Client: My target is a VRR-NUC domain-containing protein from Planctomycetota: MPHPTTPAGLTPARRRLLALLQHTNFGRVEHLVVRGGEPVLDPMPRVVVEYKFASENGPRPETGNADAALKRQQLDLLALLDRVGDGVIPVLSCKHGLPFQAEVAG

My starting nanobody is: EVQLVESGGGLVQAGGSLRLSCAASGFLVFFYSMGWYRQAPGKQRVVVASINYSDETKYPDSVKGRFTISRDNAKNTVYLQMNSLKPEDTAVYYCAKKLGIDEPPDHWGQGTQVTVSS

In silico complex, binder last:
């Protein structure tokens, strides 16, 4: 199946996860359950926002924009979700509202 | 900080309708589950409506068909439409933030009084 080019083509859960990272801007999602390659957001996992000193803080202006082209980091996260299938991502971090690092089981 | 501010309560005749609003700040209702709860004098606070991020809703039998929860993500606001009101609906109504539709609330509003006269 070809990858969508915008969030509008994603499942509701994947779309919300990408928006959550954009809203967080800098921080992490902890104990993200994945079921059938989909993030489980009910209940919502713990979200930790990193406050930056002497810097701008707050959500990305593109938060929730379903028409913005997906970035490579976002596509890589979607591929990781597919690869995990069923499991838990203990930590998924973001920088500048984009996926940055994920802990995965070895 | 999370804040929930209810409005729209008041006095209404039995059989009437009211629409409650809950303005949220410090989080986006888009990401979470939300609920409406009520507490009559001398009673425990009980759920009357819940909605999750995908707009799935739940209601107890006592209000099903009469109460409707909804949200406006653009206004970051949650609503409770109450129709066919009865005197037993008299209570303080609270908006609540929830991590999931079946989870207990983690934040509460201050409440708004609804009084239904016969």
């Amino acid at each position: 199946m070809p990858h969508p080019t915008t969030p509008a083509g994603l499942t509701p859960a994947r779309r919300r996860l990408l928006a959550l990272l954009q809203h967080t801007n800098f921080g992490r999602v902890e104990h993200l359950v994945v079921r059938g390659g989909e993030p489980v957001l009910d209940p919502m996992p713990r979200v930790v926002v990193e406050y930056k000193f002497a810097s701008e803080n707050g959500p990305r202006p593109e938060t929730g924009n379903a028409d913005a082209a997906l970035k490579r980091q976002q596509l890589d996260l979607l591929a990781l979700l597919d690869r995990v299938g069923d499991g838990v991502i203990p930590v998924l971090s973001c920088k500048h509202g984009l996926p940055f690092q994920a802990e995965v089981a070895g | 900080e999370v804040q929930l501010v209810e409005s729209g309560g008041g006095l209404v005749q039995a059989g009437g309708s009211l629409r409650l609003s809950c303005a949220a700040s410090g989080f986006l209702v888009f990401f979470y589950s939300m609920g409406w709860y009520r507490q009559a004098p001398g009673k425990q606070r009980v759920v009357v409506a819940s909605i999750n991020y995908s707009d799935e809703t739940k209601y107890p039998d006592s209000v099903k068909g009469r109460f409707t929860i909804s949200r406006d993500n653009a206004k970051n606001t949650v609503y409770l439409q109450m129709n066919s009101l009865k005197p037993e609906d008299t209570a303080v109504y609270y908006c609540a933030k929830k991590l999931g539709i079946d989870e207990p609330p983690d934040h509460w509003g201050q409440g708004t009084q609804v009084t239904v006269s016969s």

How does it sit?

Consultant: Every structure and outcome here is predicted by a model, not measured. Numbering runs sequentially along each chain, without an antibody scheme.

In the binder's CDR1, L28 lies against target H23, F30 rests on target R16 and hydrogen-bonds to it through its backbone, F31 covers target A19, L20, H23 and M44, and Y32 also meets M44. In CDR2, N52 hydrogen-bonds to target D42, while Y53 contacts target R16, L41 and D42. In CDR3, the backbones of L99 and I101 bond to target M44 and D42 respectively, and E103 touches target P43. Framework R71 sits near the similarly charged target R16.

Client: What does N to D at position 52 do?

Consultant: It is expected to reduce affinity. N52 hydrogen-bonds to target D42, whereas the variant has no reliable pose. Aspartate probably replaces that bond with repulsion between two negative charges.

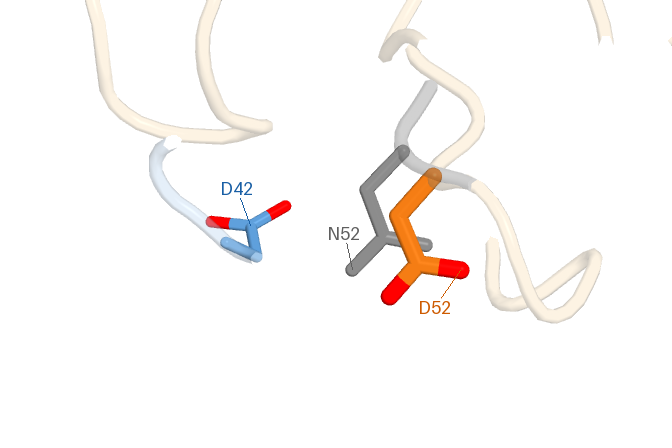
N to D at position 52 beside target D42, with the old side chain gray, the new one orange and target residues blue. Throughout, dashed lines are the polar contacts of just the one model drawn; the text counts only contacts that most of the models share.

Client: And Y to V at position 32?

Consultant: Predicted affinity falls. The tyrosine lies against target M44, and with valine the binder cannot be confidently placed. Valine may be too short to reach the methionine.

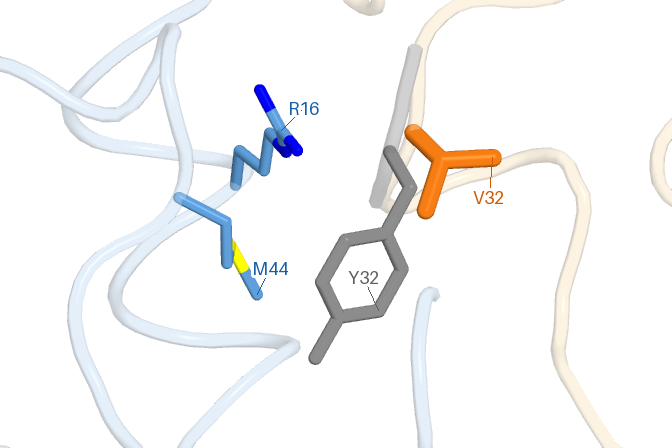
Y to V at position 32, with target R16 and M44.

Client: How about I to L at position 101?

Consultant: Expected affinity is about the same, so the incumbent, our best design so far, stays. Both residues bond to target D42 through the backbone, which plausibly makes the two isomers interchangeable.

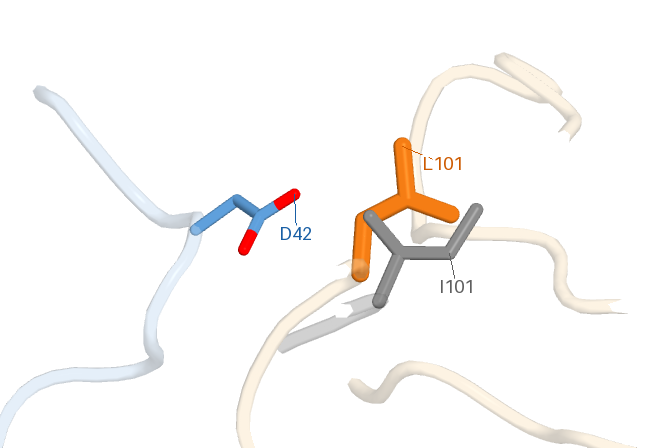
I to L at position 101, with target D42.

Client: What about L to I at position 28?

Consultant: This mutation is expected to reduce affinity. Leucine rests against target H23, while the variant's placement is uncertain. Isoleucine branches closer to the backbone and may fit this stretch of CDR1 poorly.

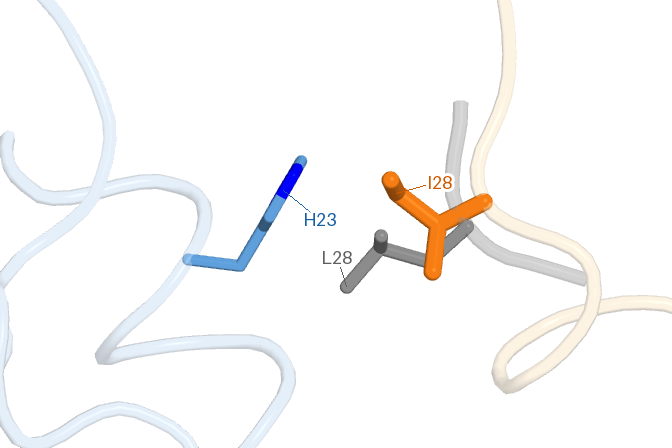
L to I at position 28, with target H23.

Client: And E to D at position 56, in CDR2?

Consultant: Predicted affinity is essentially unchanged, and the incumbent stands. Neither residue makes a consistent target contact, and the charge is conserved.

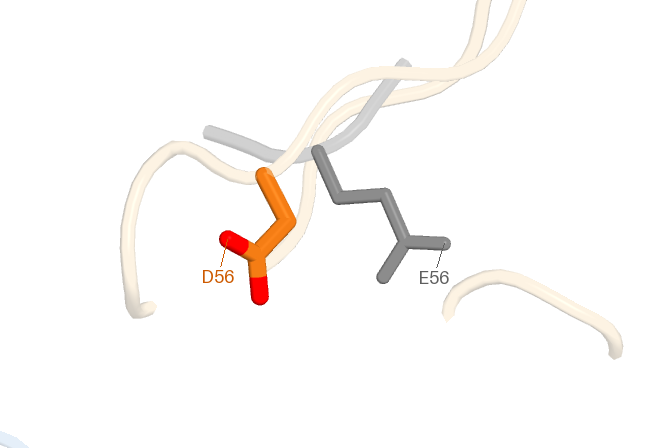
E to D at position 56, with no target residue near enough to draw.

Client: What happens with G to H at position 100?

Consultant: Reduced affinity is expected. This CDR3 glycine only grazes target D42 and P43, and histidine leaves no dependable pose. There may be no room for a ring, or the loop may need glycine's flexibility.

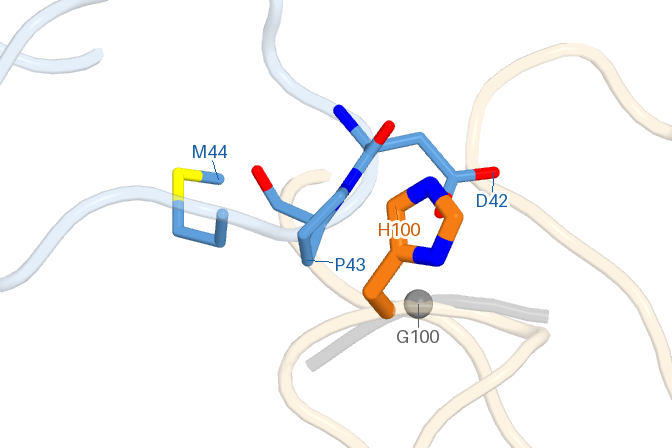
G to H at position 100, overlaid on the earlier design's pose, with target D42, P43 and M44.

Client: How about F to M at position 30?

Consultant: It is expected to enhance affinity, and this variant becomes the incumbent. Methionine keeps both the backbone bond and the packing with target R16. Its flexible chain might follow the arginine better, but the contacts alone do not explain the gain.

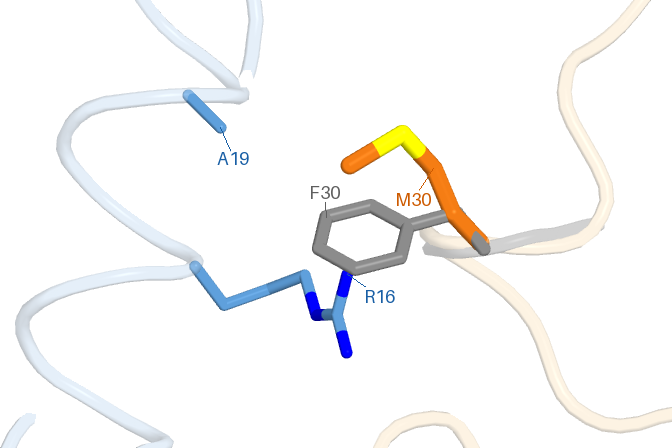
F to M at position 30, with target R16 and A19.

Client: And S to A at position 54?

Consultant: Predicted affinity rises, so A54 is carried forward with M30. In CDR2, serine has no lasting target contact, while alanine brushes target P12. A methyl group may suit that nonpolar ring better than a hydroxyl, though the contact is marginal.

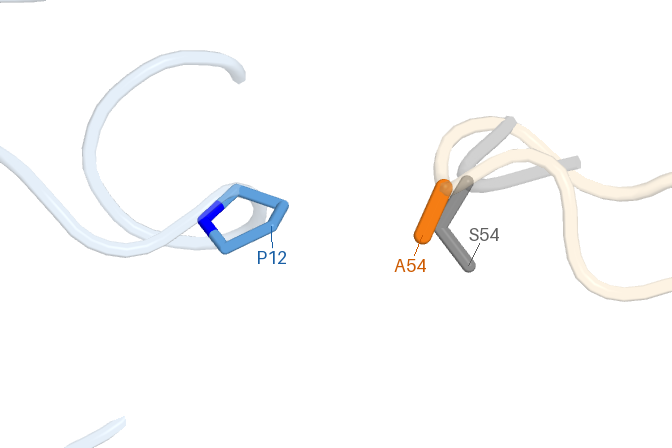
S to A at position 54, with target P12.

Client: What does I to Y at position 101 do?

Consultant: It is expected to reduce affinity sharply. In the incumbent, isoleucine both bonds to target D42 and nestles against it; the variant has no trustworthy pose. Since leucine is tolerated, the larger ring may be the problem.

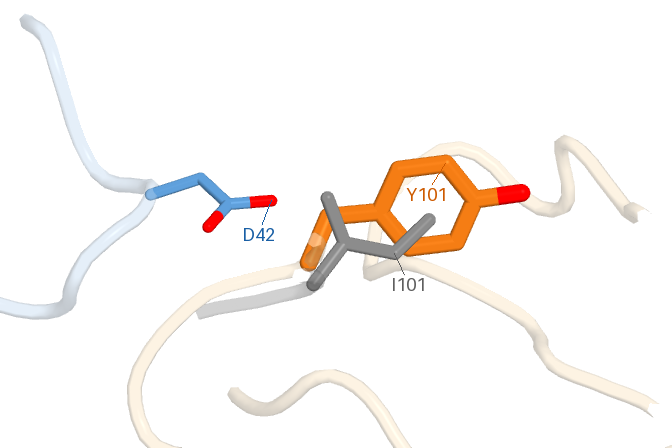
I to Y at position 101, with target D42.

Client: And S to V at position 33, in CDR1?

Consultant: A large drop in affinity is predicted. Serine just reaches target D42, and with valine the binding arrangement is unresolved. A branched, nonpolar group could crowd the carboxylate while offering it no hydrogen bond.

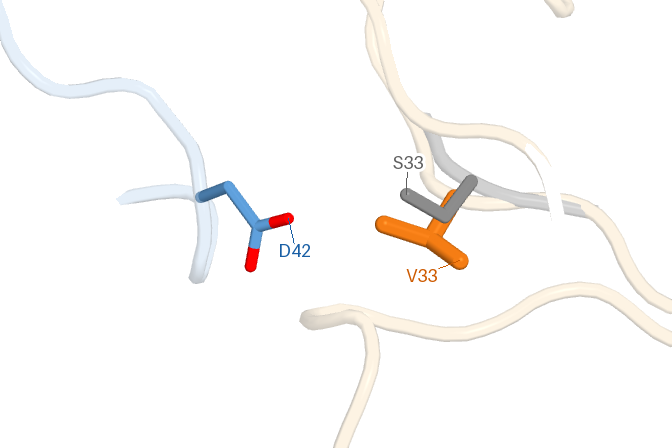
S to V at position 33, with target D42.

Client: What about L to S at position 28?

Consultant: Enhanced affinity is expected, and S28 joins M30 and A54 in the incumbent. Serine touches target H23, as leucine does, so the contacts give no clear reason. Given the isoleucine result, a small polar residue may sit more comfortably beside the histidine than a branched hydrocarbon.

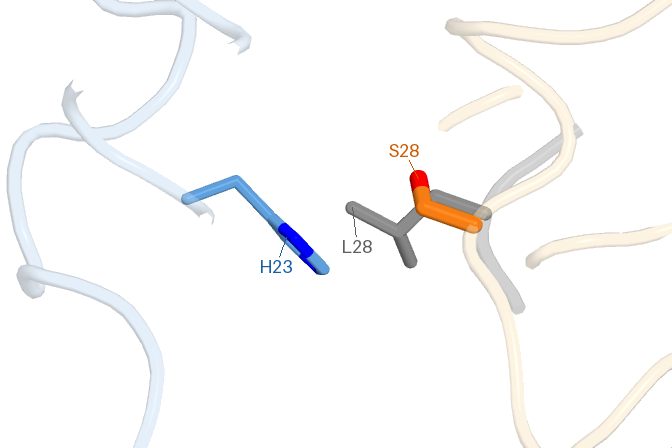
L to S at position 28, with target H23.

Client: How does Y to M at position 53 fare?

Consultant: It is expected to reduce affinity greatly. The incumbent's tyrosine spans target A13, R16, L41 and D42, and its backbone bonds to R16. Methionine yields no convincing pose, perhaps because a slim chain cannot replace a broad ring bridging helix and loop.

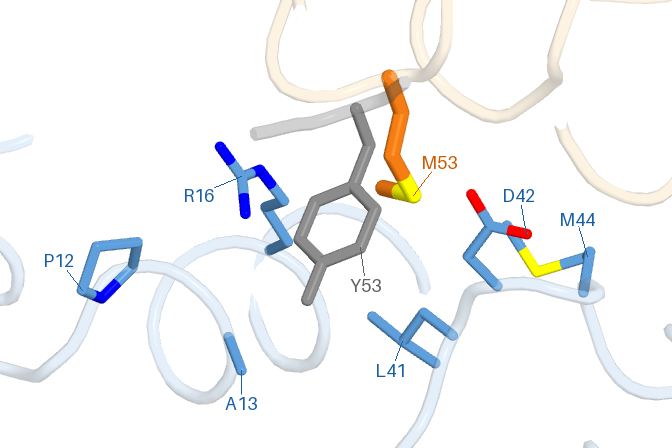
Y to M at position 53, with target residues including A13, R16, L41 and D42.

Client: And G to H at position 100, on this incumbent?

Consultant: Here predicted affinity falls steeply. Glycine still skims target D42 and P43, and histidine again leaves the placement uncertain. Losses in both backgrounds suggest a local limit on space or backbone shape.

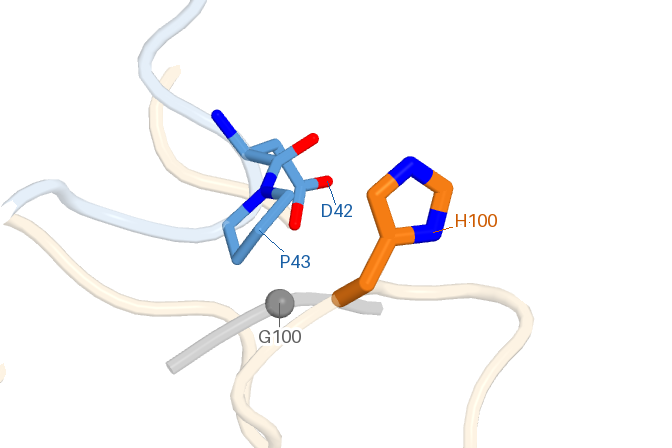
G to H at position 100, with target D42 and P43.

Client: What about L to R at position 99?

Consultant: Expected affinity holds about level, so the incumbent keeps leucine. Arginine preserves the backbone-to-backbone bond with target M44, adds another bond to that backbone and leans on target P43. The cost of immobilizing a long, charged chain may cancel those additions.

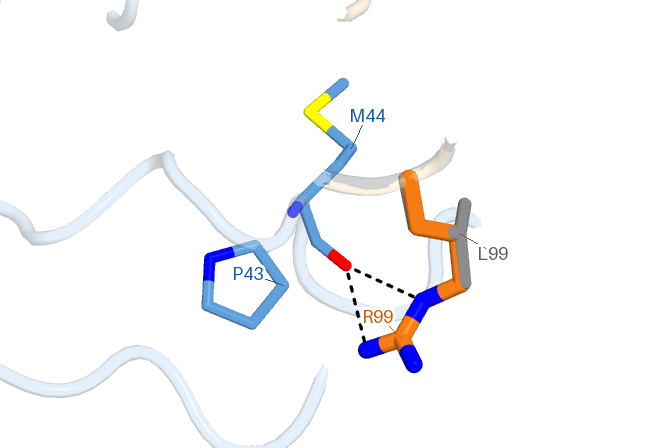
L to R at position 99, with target P43 and M44.

Client: And F to I at position 31?

Consultant: That mutation is expected to reduce affinity substantially. Phenylalanine now contacts target R16, A19, L20, H23 and M44. Isoleucine keeps the helix contacts but loses M44 in the loop, suggesting that the ring's reach matters. Binder E56 also no longer sits near the like-charged target D42, but any relief appears insufficient.

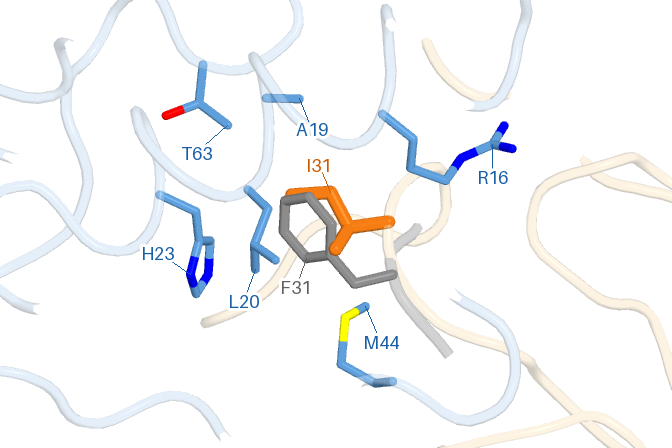
F to I at position 31, with target residues including R16, A19, L20, H23 and M44.

Client: What does Y to T at position 53 do?

Consultant: Much lower affinity is predicted. Threonine keeps the backbone bond and packing with target R16 and adds a hydrogen bond to it, but gives up target A13, L41 and D42. Elsewhere, binder S33 gains a bond to target D42 and binder E56 is no longer near that charge, yet binder M30 and N52 lose their bonds to target R16 and D42 respectively. The tyrosine ring probably helps hold its neighbors in register.

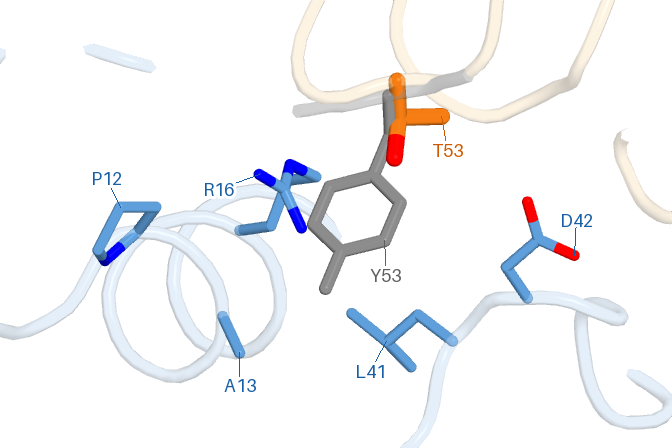
Y to T at position 53, with target P12, A13, R16, L41 and D42.

Client: How about F to W at position 31?

Consultant: It is expected to reduce affinity markedly. Tryptophan retains the helix contacts and gains a hydrogen bond to target H23, but like isoleucine it loses target M44. Packing also disappears between binder Y53 and target A13, and between binder I101 and target D42. The bigger ring may nudge the interface out of alignment.

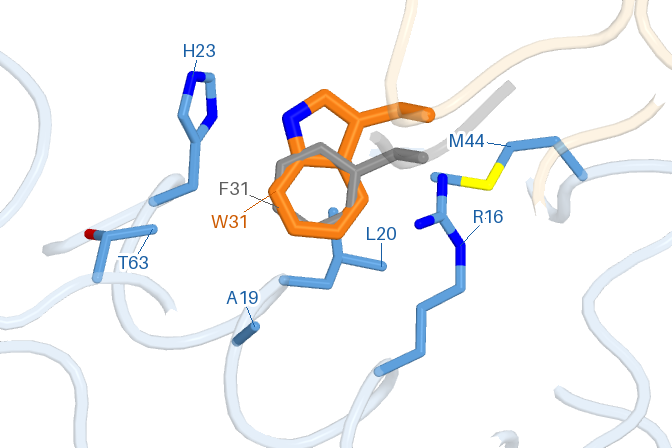
F to W at position 31, with target residues including R16, A19, L20, H23 and M44.

Client: Which design ranks highest overall?

Consultant: The incumbent, with this sequence: EVQLVESGGGLVQAGGSLRLSCAASGFSVMFYSMGWYRQAPGKQRVVVASINYADETKYPDSVKGRFTISRDNAKNTVYLQMNSLKPEDTAVYYCAKKLGIDEPPDHWGQGTQVTVSS

It combines L to S at position 28, F to M at position 30 and S to A at position 54. Its predicted affinity is far above the starting design's, and its interface is modelled with confidence.

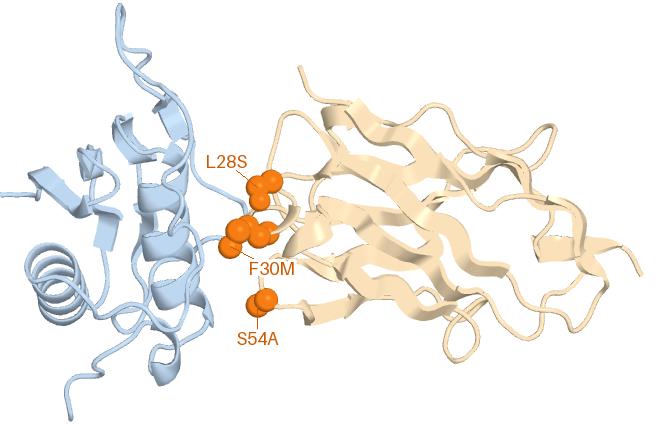
The whole final complex, with the target pale blue, the binder pale orange and side chains that differ from the start as orange spheres.

Client: So what does this target want from a binder?

Consultant: The predictions favor aromatic rings that bridge the target's helical surface around R16 and its loop from L41 to M44: phenylalanine at binder position 31 and tyrosine at 53. They also favor binder Y32 against target M44, and a neutral hydrogen-bonding partner, binder N52, for target D42. Around that core, the binder does best with serine at 28, flexible methionine at 30 and alanine at 54. Positions 99 and 101 bond through their backbones and allow some variation, accepting arginine and leucine respectively.

The predictions disfavor a negative charge at binder position 52, isoleucine at 28, valine at 32, and added bulk at 33, 100 or 101, all three close to target D42. Above all, they favor keeping the fit of the rings at 31 and 53, where an extra hydrogen bond does not appear to repay lost packing.